# A nanobody against a RelE/StbE toxin

The target is a RelE/StbE replicon stabilization toxin from Gammaproteobacteria. The site is a mostly helical surface, where leucines and alanines lie among polar side chains, with a strand and loops at its edges. The binder is a nanobody, numbered sequentially along its chain, as is the target.

Target sequence: MYKLTYKKSALKALQKIPKAQALKMHQELTAMAQAPYAYKGDWKPMKGQPFWRLRRGSYRAICSIDNGELVVLVLKVGARGDVYK

Starting nanobody: QVQLVESGGGLVQPGGSLRLSCAASGITFSESIMGWYRQAPGKQRELVARSFPPYPPIYADSVKGRFTISRDNDKSTVYLQMNSLKPEDTAVYYCNIDYLNLRPAGVIYSWGQGTQVTVSS

In silico complex, binder last:
Amino acid sequence: MYKLTYKKSALKALQKIPKAQALKMHQELTAMAQAPYAYKGDWKPMKGQPFWRLRRGSYRAICSIDNGELVVLVLKVGARGDVYK
Amino acid sequence: QVQLVESGGGLVQPGGSLRLSCAASGITFSESIMGWYRQAPGKQRELVARSFPPYPPIYADSVKGRFTISRDNDKSTVYLQMNSLKPEDTAVYYCNIDYLNLRPAGVIYSWGQGTQVTVSS
């Protein structure tokens, strides 16, 4: 089990999205932090970087995993590659 | 301010059962992640069970099949049903809350005062 923490900028990003989505993101990050290497959601290492990405609908959380901690570094809103099709 | 009050601990024989309760106030209970942790003398506090709907509850391997976490949102209370108790379950049991607050932004991570469970013949 990993301790989940947020950088200040990620917390501020949570304030800028609908409350229901912020709660769902927190809940999914919490579930994933129980066993990050066995989590079956849309959770993947980022190529060439010491970071991981959780995708949840149009939201992404960029995280680091270190010494029993999972730190949410950035939370982003972004469309997938078909946003302008 | 968040307050958590545990109850239901006590002395019980091996093979017995207890039901712990934790009443929460000062927060929106239905939005909270609730958990039970325990700490035996000389040991680190460890997770026992965690409830965070809509996800399935999580249990420590040592208690799976014997303990059940449940919640009653109308009473703002989380429960831990402990069956088939063993001497190794002897510990102080702590209720824990994890609540995402948005204004001001932060995670509230609070503990109750604990309730003693002693399993001994």
């Amino acid at each position: 089990m990993y301790k989940l923490t947020y950088k200040k900028s990620a917390l501020k990003a949570l304030q800028k999205i609908p409350k229901a989505q912020a709660l769902k993101m927190h809940q999914e990050l919490t579930a994933m932090a129980q066993a990050p290497y066995a989590y079956k959601g849309d959770w993947k290492p980022m190529k060439g970087q010491p970071f991981w990405r959780l995708r949840r609908g149009s939201y992404r959380a960029i995280c680091s995993i270190d010494n029993g901690e999972l730190v949410v570094l950035v939370l982003k809103v972004g469309a997938r590659g078909d946003v302008y099709k | 301010q968040v307050q958590l009050v545990e109850s239901g601990g006590g002395l019980v024989q091996p093979g017995g059962s207890l039901r712990l309760s934790c009443a929460a106030s000062g927060i929106t209970f239905s939005e909270s992640i609730m958990g039970w942790y325990r700490q035996a003398p000389g040991k680190q506090r460890e997770l026992v069970a965690r409830s965070f709907p809509p996800y399935p509850p999580i249990y420590a391997d040592s208690v799976k099949g014997r303990f059940t976490i449940s919640r009653d949102n109308d009473k703002s209370t989380v429960y831990l049903q402990m069956n088939s108790l063993k001497p190794e379950d002897t510990a102080v049991y702590y209720c824990n809350i994890d609540y995402l607050n948005l204004r001001p932004a932060g995670v509230i991570y609070s503990w109750g005062q604990g309730t003693q469970v002693t399993v001994s013949s």

All structures and outcomes here are computed, and none is measured by experiment. Each round edits the current lead and is compared with it. Edited residues always belong to the nanobody, and the partners they touch belong to the target.

At the start, CDR3 lies against target L11, L14, Q15, A22 and H26, while CDR2 covers target Q27 through Q34. In CDR1, the nanobody's E31 forms a salt bridge with target K19.

## CDR2 and its neighbors in CDR1 and CDR3

Round 1 makes Y55R and I58L in CDR2, where Y55 packs against target Q27, E28 and A31, and I58 against Q34. Predicted binding improves, and this becomes the current lead. L58 keeps the Q34 contact, while R55 only grazes the tyrosine's former partners and Y39. A positive charge near target E28 may help, but the contacts do not explain the gain, and neither edit is tested alone.

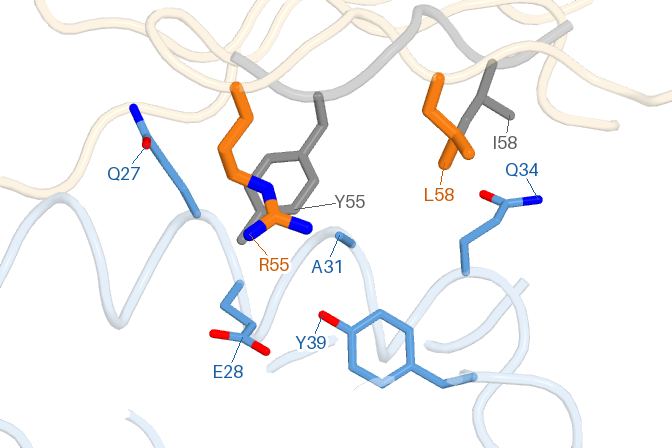
Y55R and I58L beside target Q27, E28, A31, Q34 and Y39, with old side chains gray, new ones orange and target residues blue. Dashes in these pictures mark polar contacts in a single prediction; some don't hold up in repeat predictions, and the text doesn't count them.

Round 2 tries D98E in CDR3, where the aspartate hydrogen-bonds to target H26. Binding drops sharply in the model, and the edit is discarded. The variant has no reliable docked arrangement, so its contacts cannot be read. The charge is unchanged, which suggests that the site cannot accommodate a carboxylate held one carbon farther out.

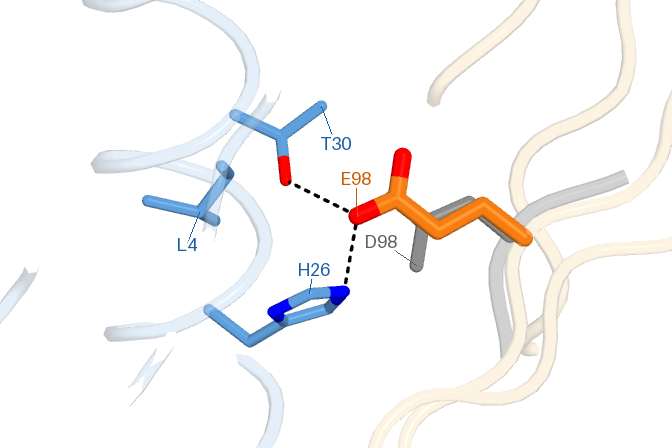
D98E with target L4, H26 and T30.

Round 3 pairs F52Y with R55N. F52 rests on target T30 and A31, and R55 brushes Q27, E28, A31 and Y39. The modeled complex suggests looser binding, so the lead stays. Y52 now packs on Q27 instead, and N55 retains only a faint touch of Q27. Losing the arginine's reach and charge is a plausible cause, though the two edits are not separated.

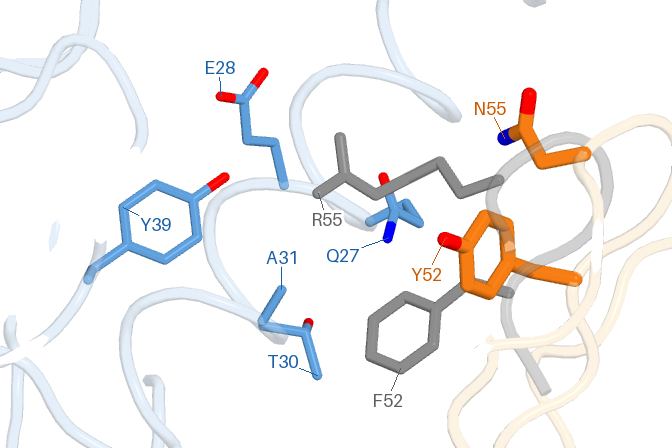
F52Y and R55N with target Q27, E28, T30, A31 and Y39.

Round 4 makes R50Q, at a CDR2 arginine that hardly reaches target T30. With this edit the nanobody is predicted to bind better, and it becomes the current lead. Q50 hydrogen-bonds to target Q34, and the nanobody's R55 settles against Q27. The shorter, neutral amide probably fits a polar partner that the arginine leaves unused.

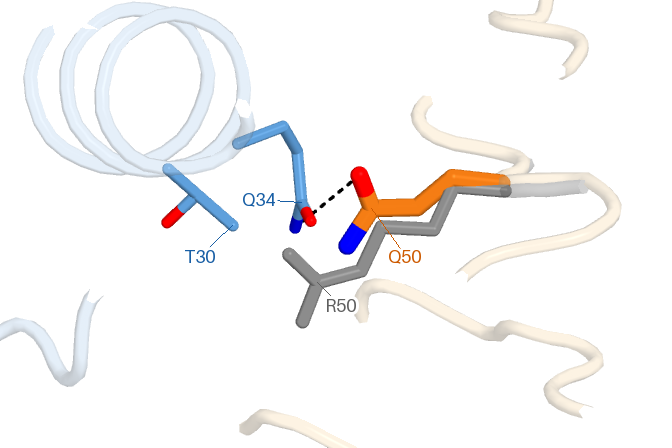
R50Q with target T30 and Q34.

Round 5 combines I33V in CDR1 with L58V. I33 packs against target Q27 and T30, and L58 against Q34. Predicted binding worsens greatly, and neither edit is kept. V33 only skims its partners, and V58 has no consistent contact with the target. Each valine is a carbon smaller than the residue it replaces and seems to fall short of the surface, but the loss cannot be assigned to either alone.

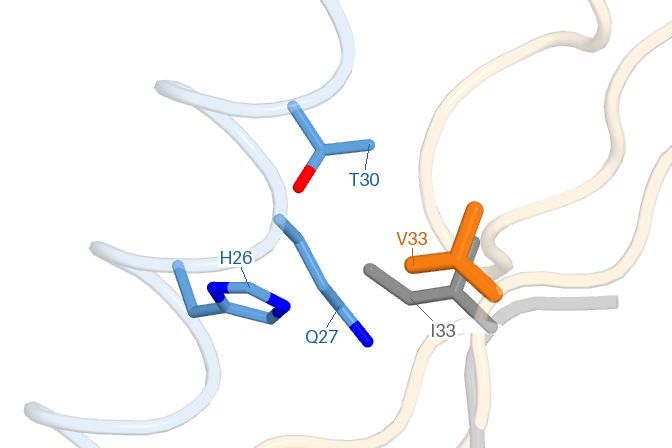
I33V with target H26, Q27 and T30.

## CDR3 around target H26

Round 6 tries L100D. This CDR3 leucine sits among target L14, A22, L23 and H26. Modeled binding falls steeply, and the lead is unchanged. No trustworthy pose emerges. The likely trouble is that a charged group must give up its water to enter a largely nonpolar pocket, while the leucine's packing is lost.

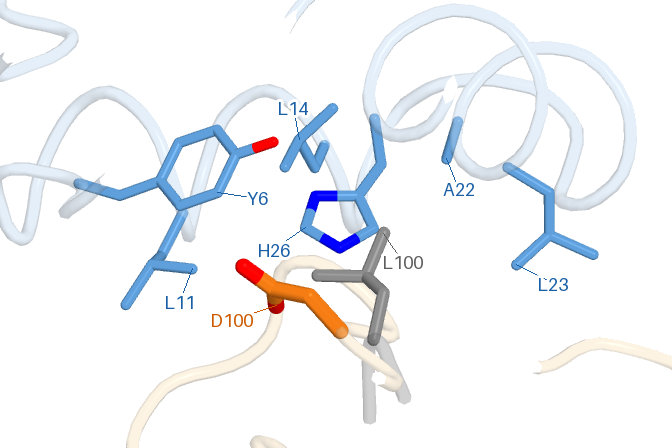
L100D overlaid on the current lead's pose, with target Y6, L11, L14, A22, L23 and H26.

Round 7 makes D98Q, again at the aspartate bonded to target H26. The model points to weaker binding, so D98 stays. Q98 packs on H26 and hydrogen-bonds to both H26 and T30, and the nanobody's Y109 gains a bond to the backbone of target L4. These added contacts do not account for the loss. Glutamine is about as long as glutamate yet costs less, so the preference may be for a short carboxylate, with a misplaced charge worse than none.

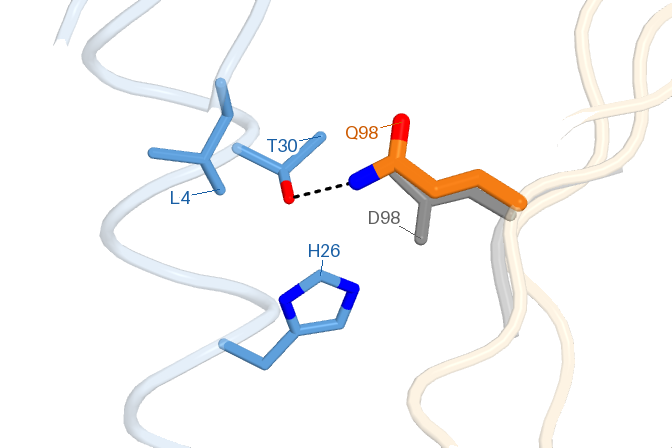
D98Q with target L4, H26 and T30.

## CDR2 along target Q27, with edits in CDR3

Round 8 brings together Q50R, P53V, R55H and D98L. Q50 hydrogen-bonds to target Q34, the P53 backbone bonds to Q27, R55 packs on Q27 and E28, and D98 bonds to H26. This nanobody is predicted to bind far worse and is set aside. The model cannot place it with confidence. Undoing round 4 and removing the polar group at 98 are both likely costs, and the other edits cannot be judged separately.

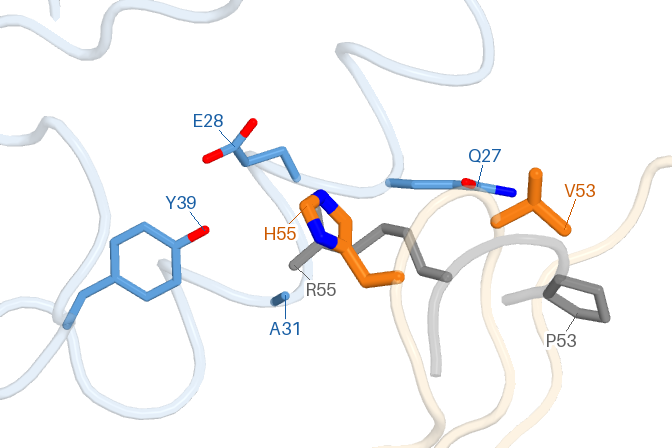
R55H and P53V overlaid on the current lead's pose, with target Q27, E28, A31 and Y39.

Round 9 makes F52Y, P54F, L58N and G106E. F52 packs on target Q27 and A31, and L58 on Q34, while P54 only grazes Q27 and G106 only grazes L11. Predicted binding improves, and all four edits pass into the current lead.

F54 lies across target L23, K24 and Q27, and its backbone hydrogen-bonds to Q27, while neighboring P53 trades its own backbone bond to Q27 for packing. Y52 adds T30 to its contacts, and N58 and E106 make only marginal contact. A ring covering a leucine and the nonpolar stems of lysine and glutamine is an attractive explanation, though this round does not isolate it.

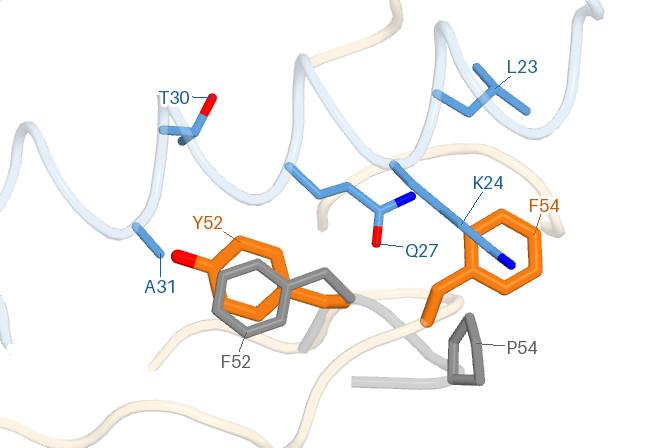
F52Y and P54F with target L23, K24, Q27, T30 and A31.

Round 10 tries Y52F, at the tyrosine resting on target Q27, T30 and A31. Binding holds about steady in the model, and the lead keeps Y52. Phenylalanine makes the same contacts, so the ring appears to do the work, with little help from the hydroxyl.

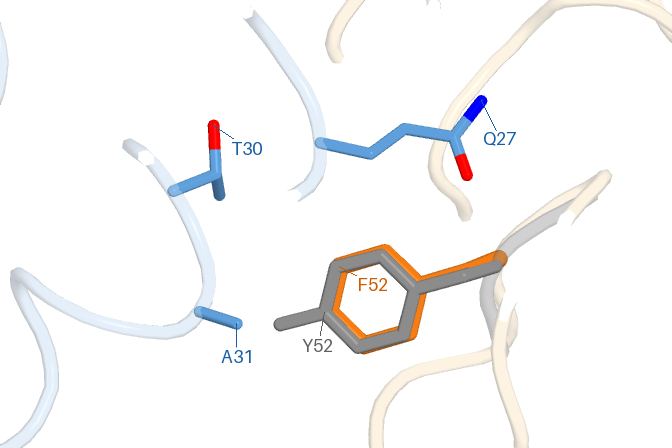
Y52F with target Q27, T30 and A31.

## The CDR3 loop and the ring at 52

Round 11 pairs Y52P with L100K. Y52 covers target Q27, T30 and A31, and L100 sits among L14, A22, L23 and H26. The prediction is much looser binding, and both edits are dropped. There is no dependable pose to inspect. Proline removes the ring and constrains the backbone, while lysine brings charge to a nonpolar pocket, and either could be enough.

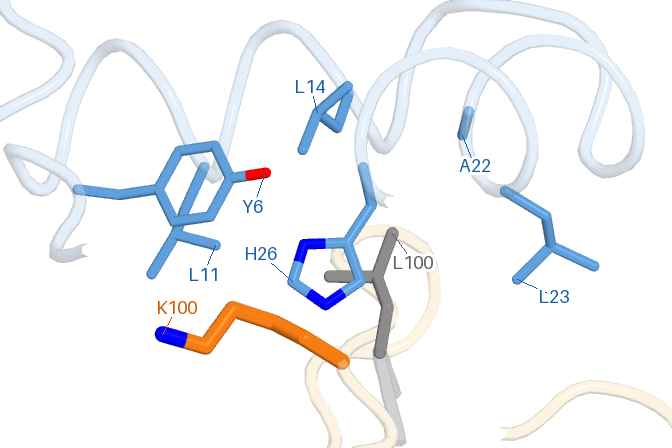
L100K overlaid on the current lead's pose, with target Y6, L11, L14, A22, L23 and H26.

Round 12 makes L100F and R103Y, changing the same pocket leucine and an arginine that just brushes target Q15. The nanobody's predicted binding is impaired, so the lead stands. F100 reaches target Y6 and L11 and keeps L14, L23 and H26, but loses A22. Y103 packs on Q15 and hydrogen-bonds to its backbone. The rigid ring at 100 may fit less well despite touching more, although the edit at 103 could share the cost.

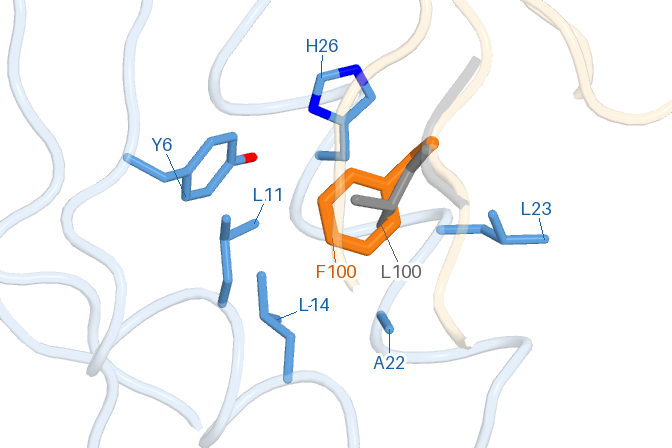
L100F with target Y6, L11, L14, A22, L23 and H26.

Round 13 makes E106G, at a glutamate in faint contact with target L11. Predicted binding is essentially unchanged, and E106 remains in the lead. Glycine touches L11 just as lightly, so this side chain seems to matter little. Together with round 10, that points to F54 or N58 as the source of the gain in round 9, and the contacts favor F54.

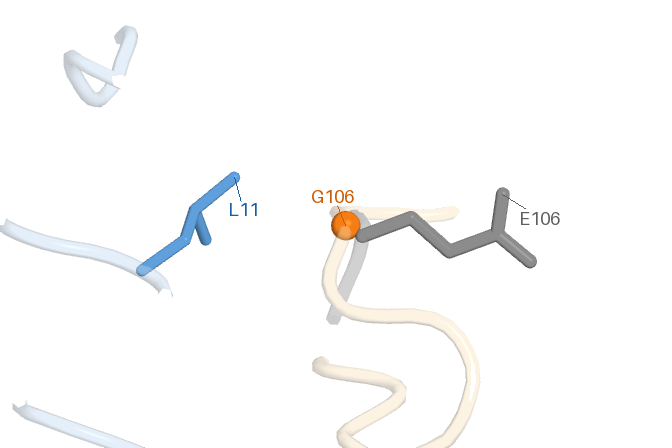
E106G with target L11.

Round 14 tries Y52T with A105Q. Y52 lies on target Q27, T30 and A31, and A105 tucks against L11 and Q15. Modeled binding drops a long way, and neither edit is carried forward. Q105 keeps L11 and hydrogen-bonds to Q15, and the nanobody's D98 adds packing on H26. T52, however, holds only Q27, while P53 loses its packing on Q27 and R55 loses a hydrogen bond to target Y39. Removing the ring may loosen CDR2 as a whole, though crowding at 105 remains possible.

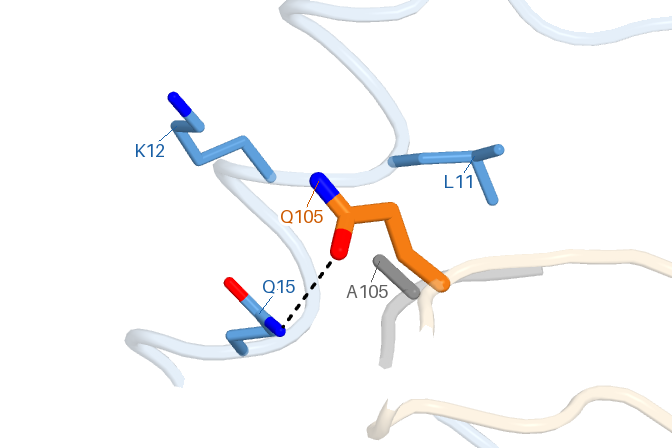
A105Q with target L11, K12 and Q15.

Round 15 combines F54Y, D98Q, L102Y and R103G. F54 covers target L23, K24 and Q27, and D98 bonds to H26. L102 packs on L14, K19 and A22 with a backbone bond to Q15, which R103 touches lightly. The modeled complex suggests much weaker binding, and the lead is retained.

Y54 preserves the phenylalanine's contacts, but Q98 scarcely reaches H26 and T30. Y102 leaves L14, packs on Q15, P18, K19 and A22, and bonds to the backbone of Q15 and I17. The G103 backbone bonds to Q15, and Y109 again bonds to target L4, while Y52 loses T30 and P53 loses Q27. D98Q is already unfavorable alone, and the shift away from L14 may add to the cost.

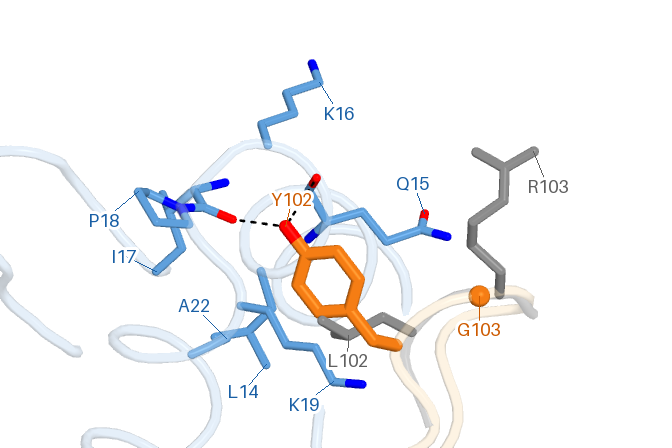
L102Y and R103G with target L14, Q15, K16, I17, P18, K19 and A22.

## The pocket between target L14 and L23

Round 16 makes L100V, at the leucine contacting target L14, A22, L23 and H26. The nanobody is expected to bind less well, and L100 stays. V100 reaches only H26. Elsewhere, R103 bonds to the backbone of target Q15 and A105 picks up K12, while framework L47 loses Q34. Valine has suitable chemistry but is probably too short to fill the pocket.

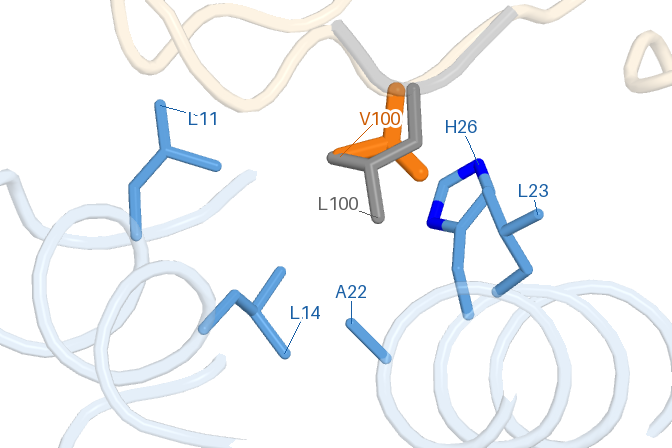
L100V with target L11, L14, A22, L23 and H26.

Round 17 makes L100Y, at the same leucine among target L14, A22, L23 and H26. Predicted binding worsens, and the edit is not kept. Y100 retains those partners and adds L11, but the nanobody's L102 loses its packing on L14 and A22. The larger ring seems to gain its contacts at its neighbor's expense.

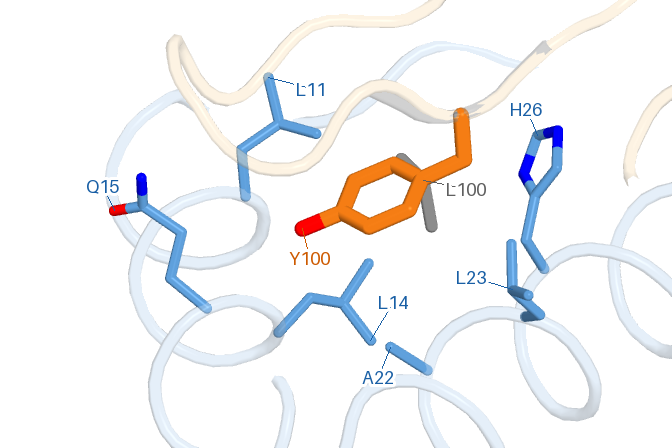
L100Y with target L11, L14, Q15, A22, L23 and H26.

## The whole interface

The best design is the lead from round 9, carrying R50Q, F52Y, P54F, Y55R, I58N and G106E relative to the start. It is predicted to bind far better than the starting nanobody, and its interface is modeled with confidence.

Final nanobody: QVQLVESGGGLVQPGGSLRLSCAASGITFSESIMGWYRQAPGKQRELVAQSYPFRPPNYADSVKGRFTISRDNDKSTVYLQMNSLKPEDTAVYYCNIDYLNLRPAEVIYSWGQGTQVTVSS

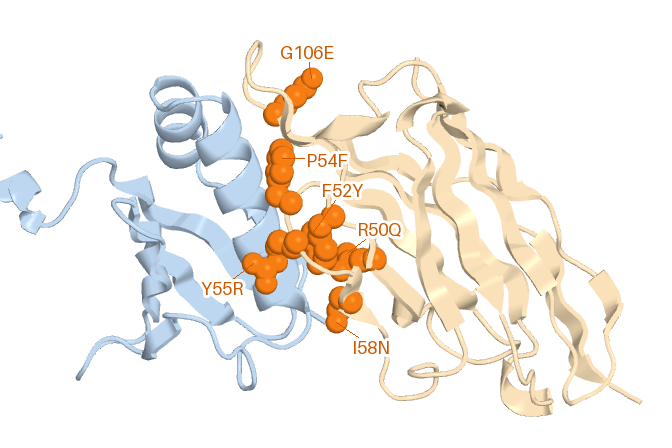
The final complex, with the target pale blue, the nanobody pale orange and side chains that differ from the start as orange spheres.

The predictions favor a closely fitted CDR3. Position 100 suits leucine, in the pocket formed by target L14, A22, L23 and H26, and the smaller, aromatic and charged replacements tried all fare worse. Position 98 favors aspartate facing H26, over either glutamate or glutamine. L102 and A105 extend the nonpolar contact toward target L14 and L11, though neither is edited alone. Position 106 accepts glycine or glutamate.

In CDR2, the predictions favor glutamine at 50 to bond with target Q34, and either phenylalanine or tyrosine at 52 over T30 and A31. On less direct evidence, they favor a ring at 54 across L23, K24 and Q27, and arginine at 55 near E28 and Y39. In CDR1, I33 packs on Q27 and T30, and the E31 salt bridge to K19 persists, untested.

The changes to avoid, by these predictions, are charge in the leucine pocket, a longer side chain at 98 and, more tentatively, losing the ring at 52 or trimming 33 and 58 together to valine. Extra hydrogen bonds or bulk do not by themselves improve modeled binding, especially where they displace existing packing.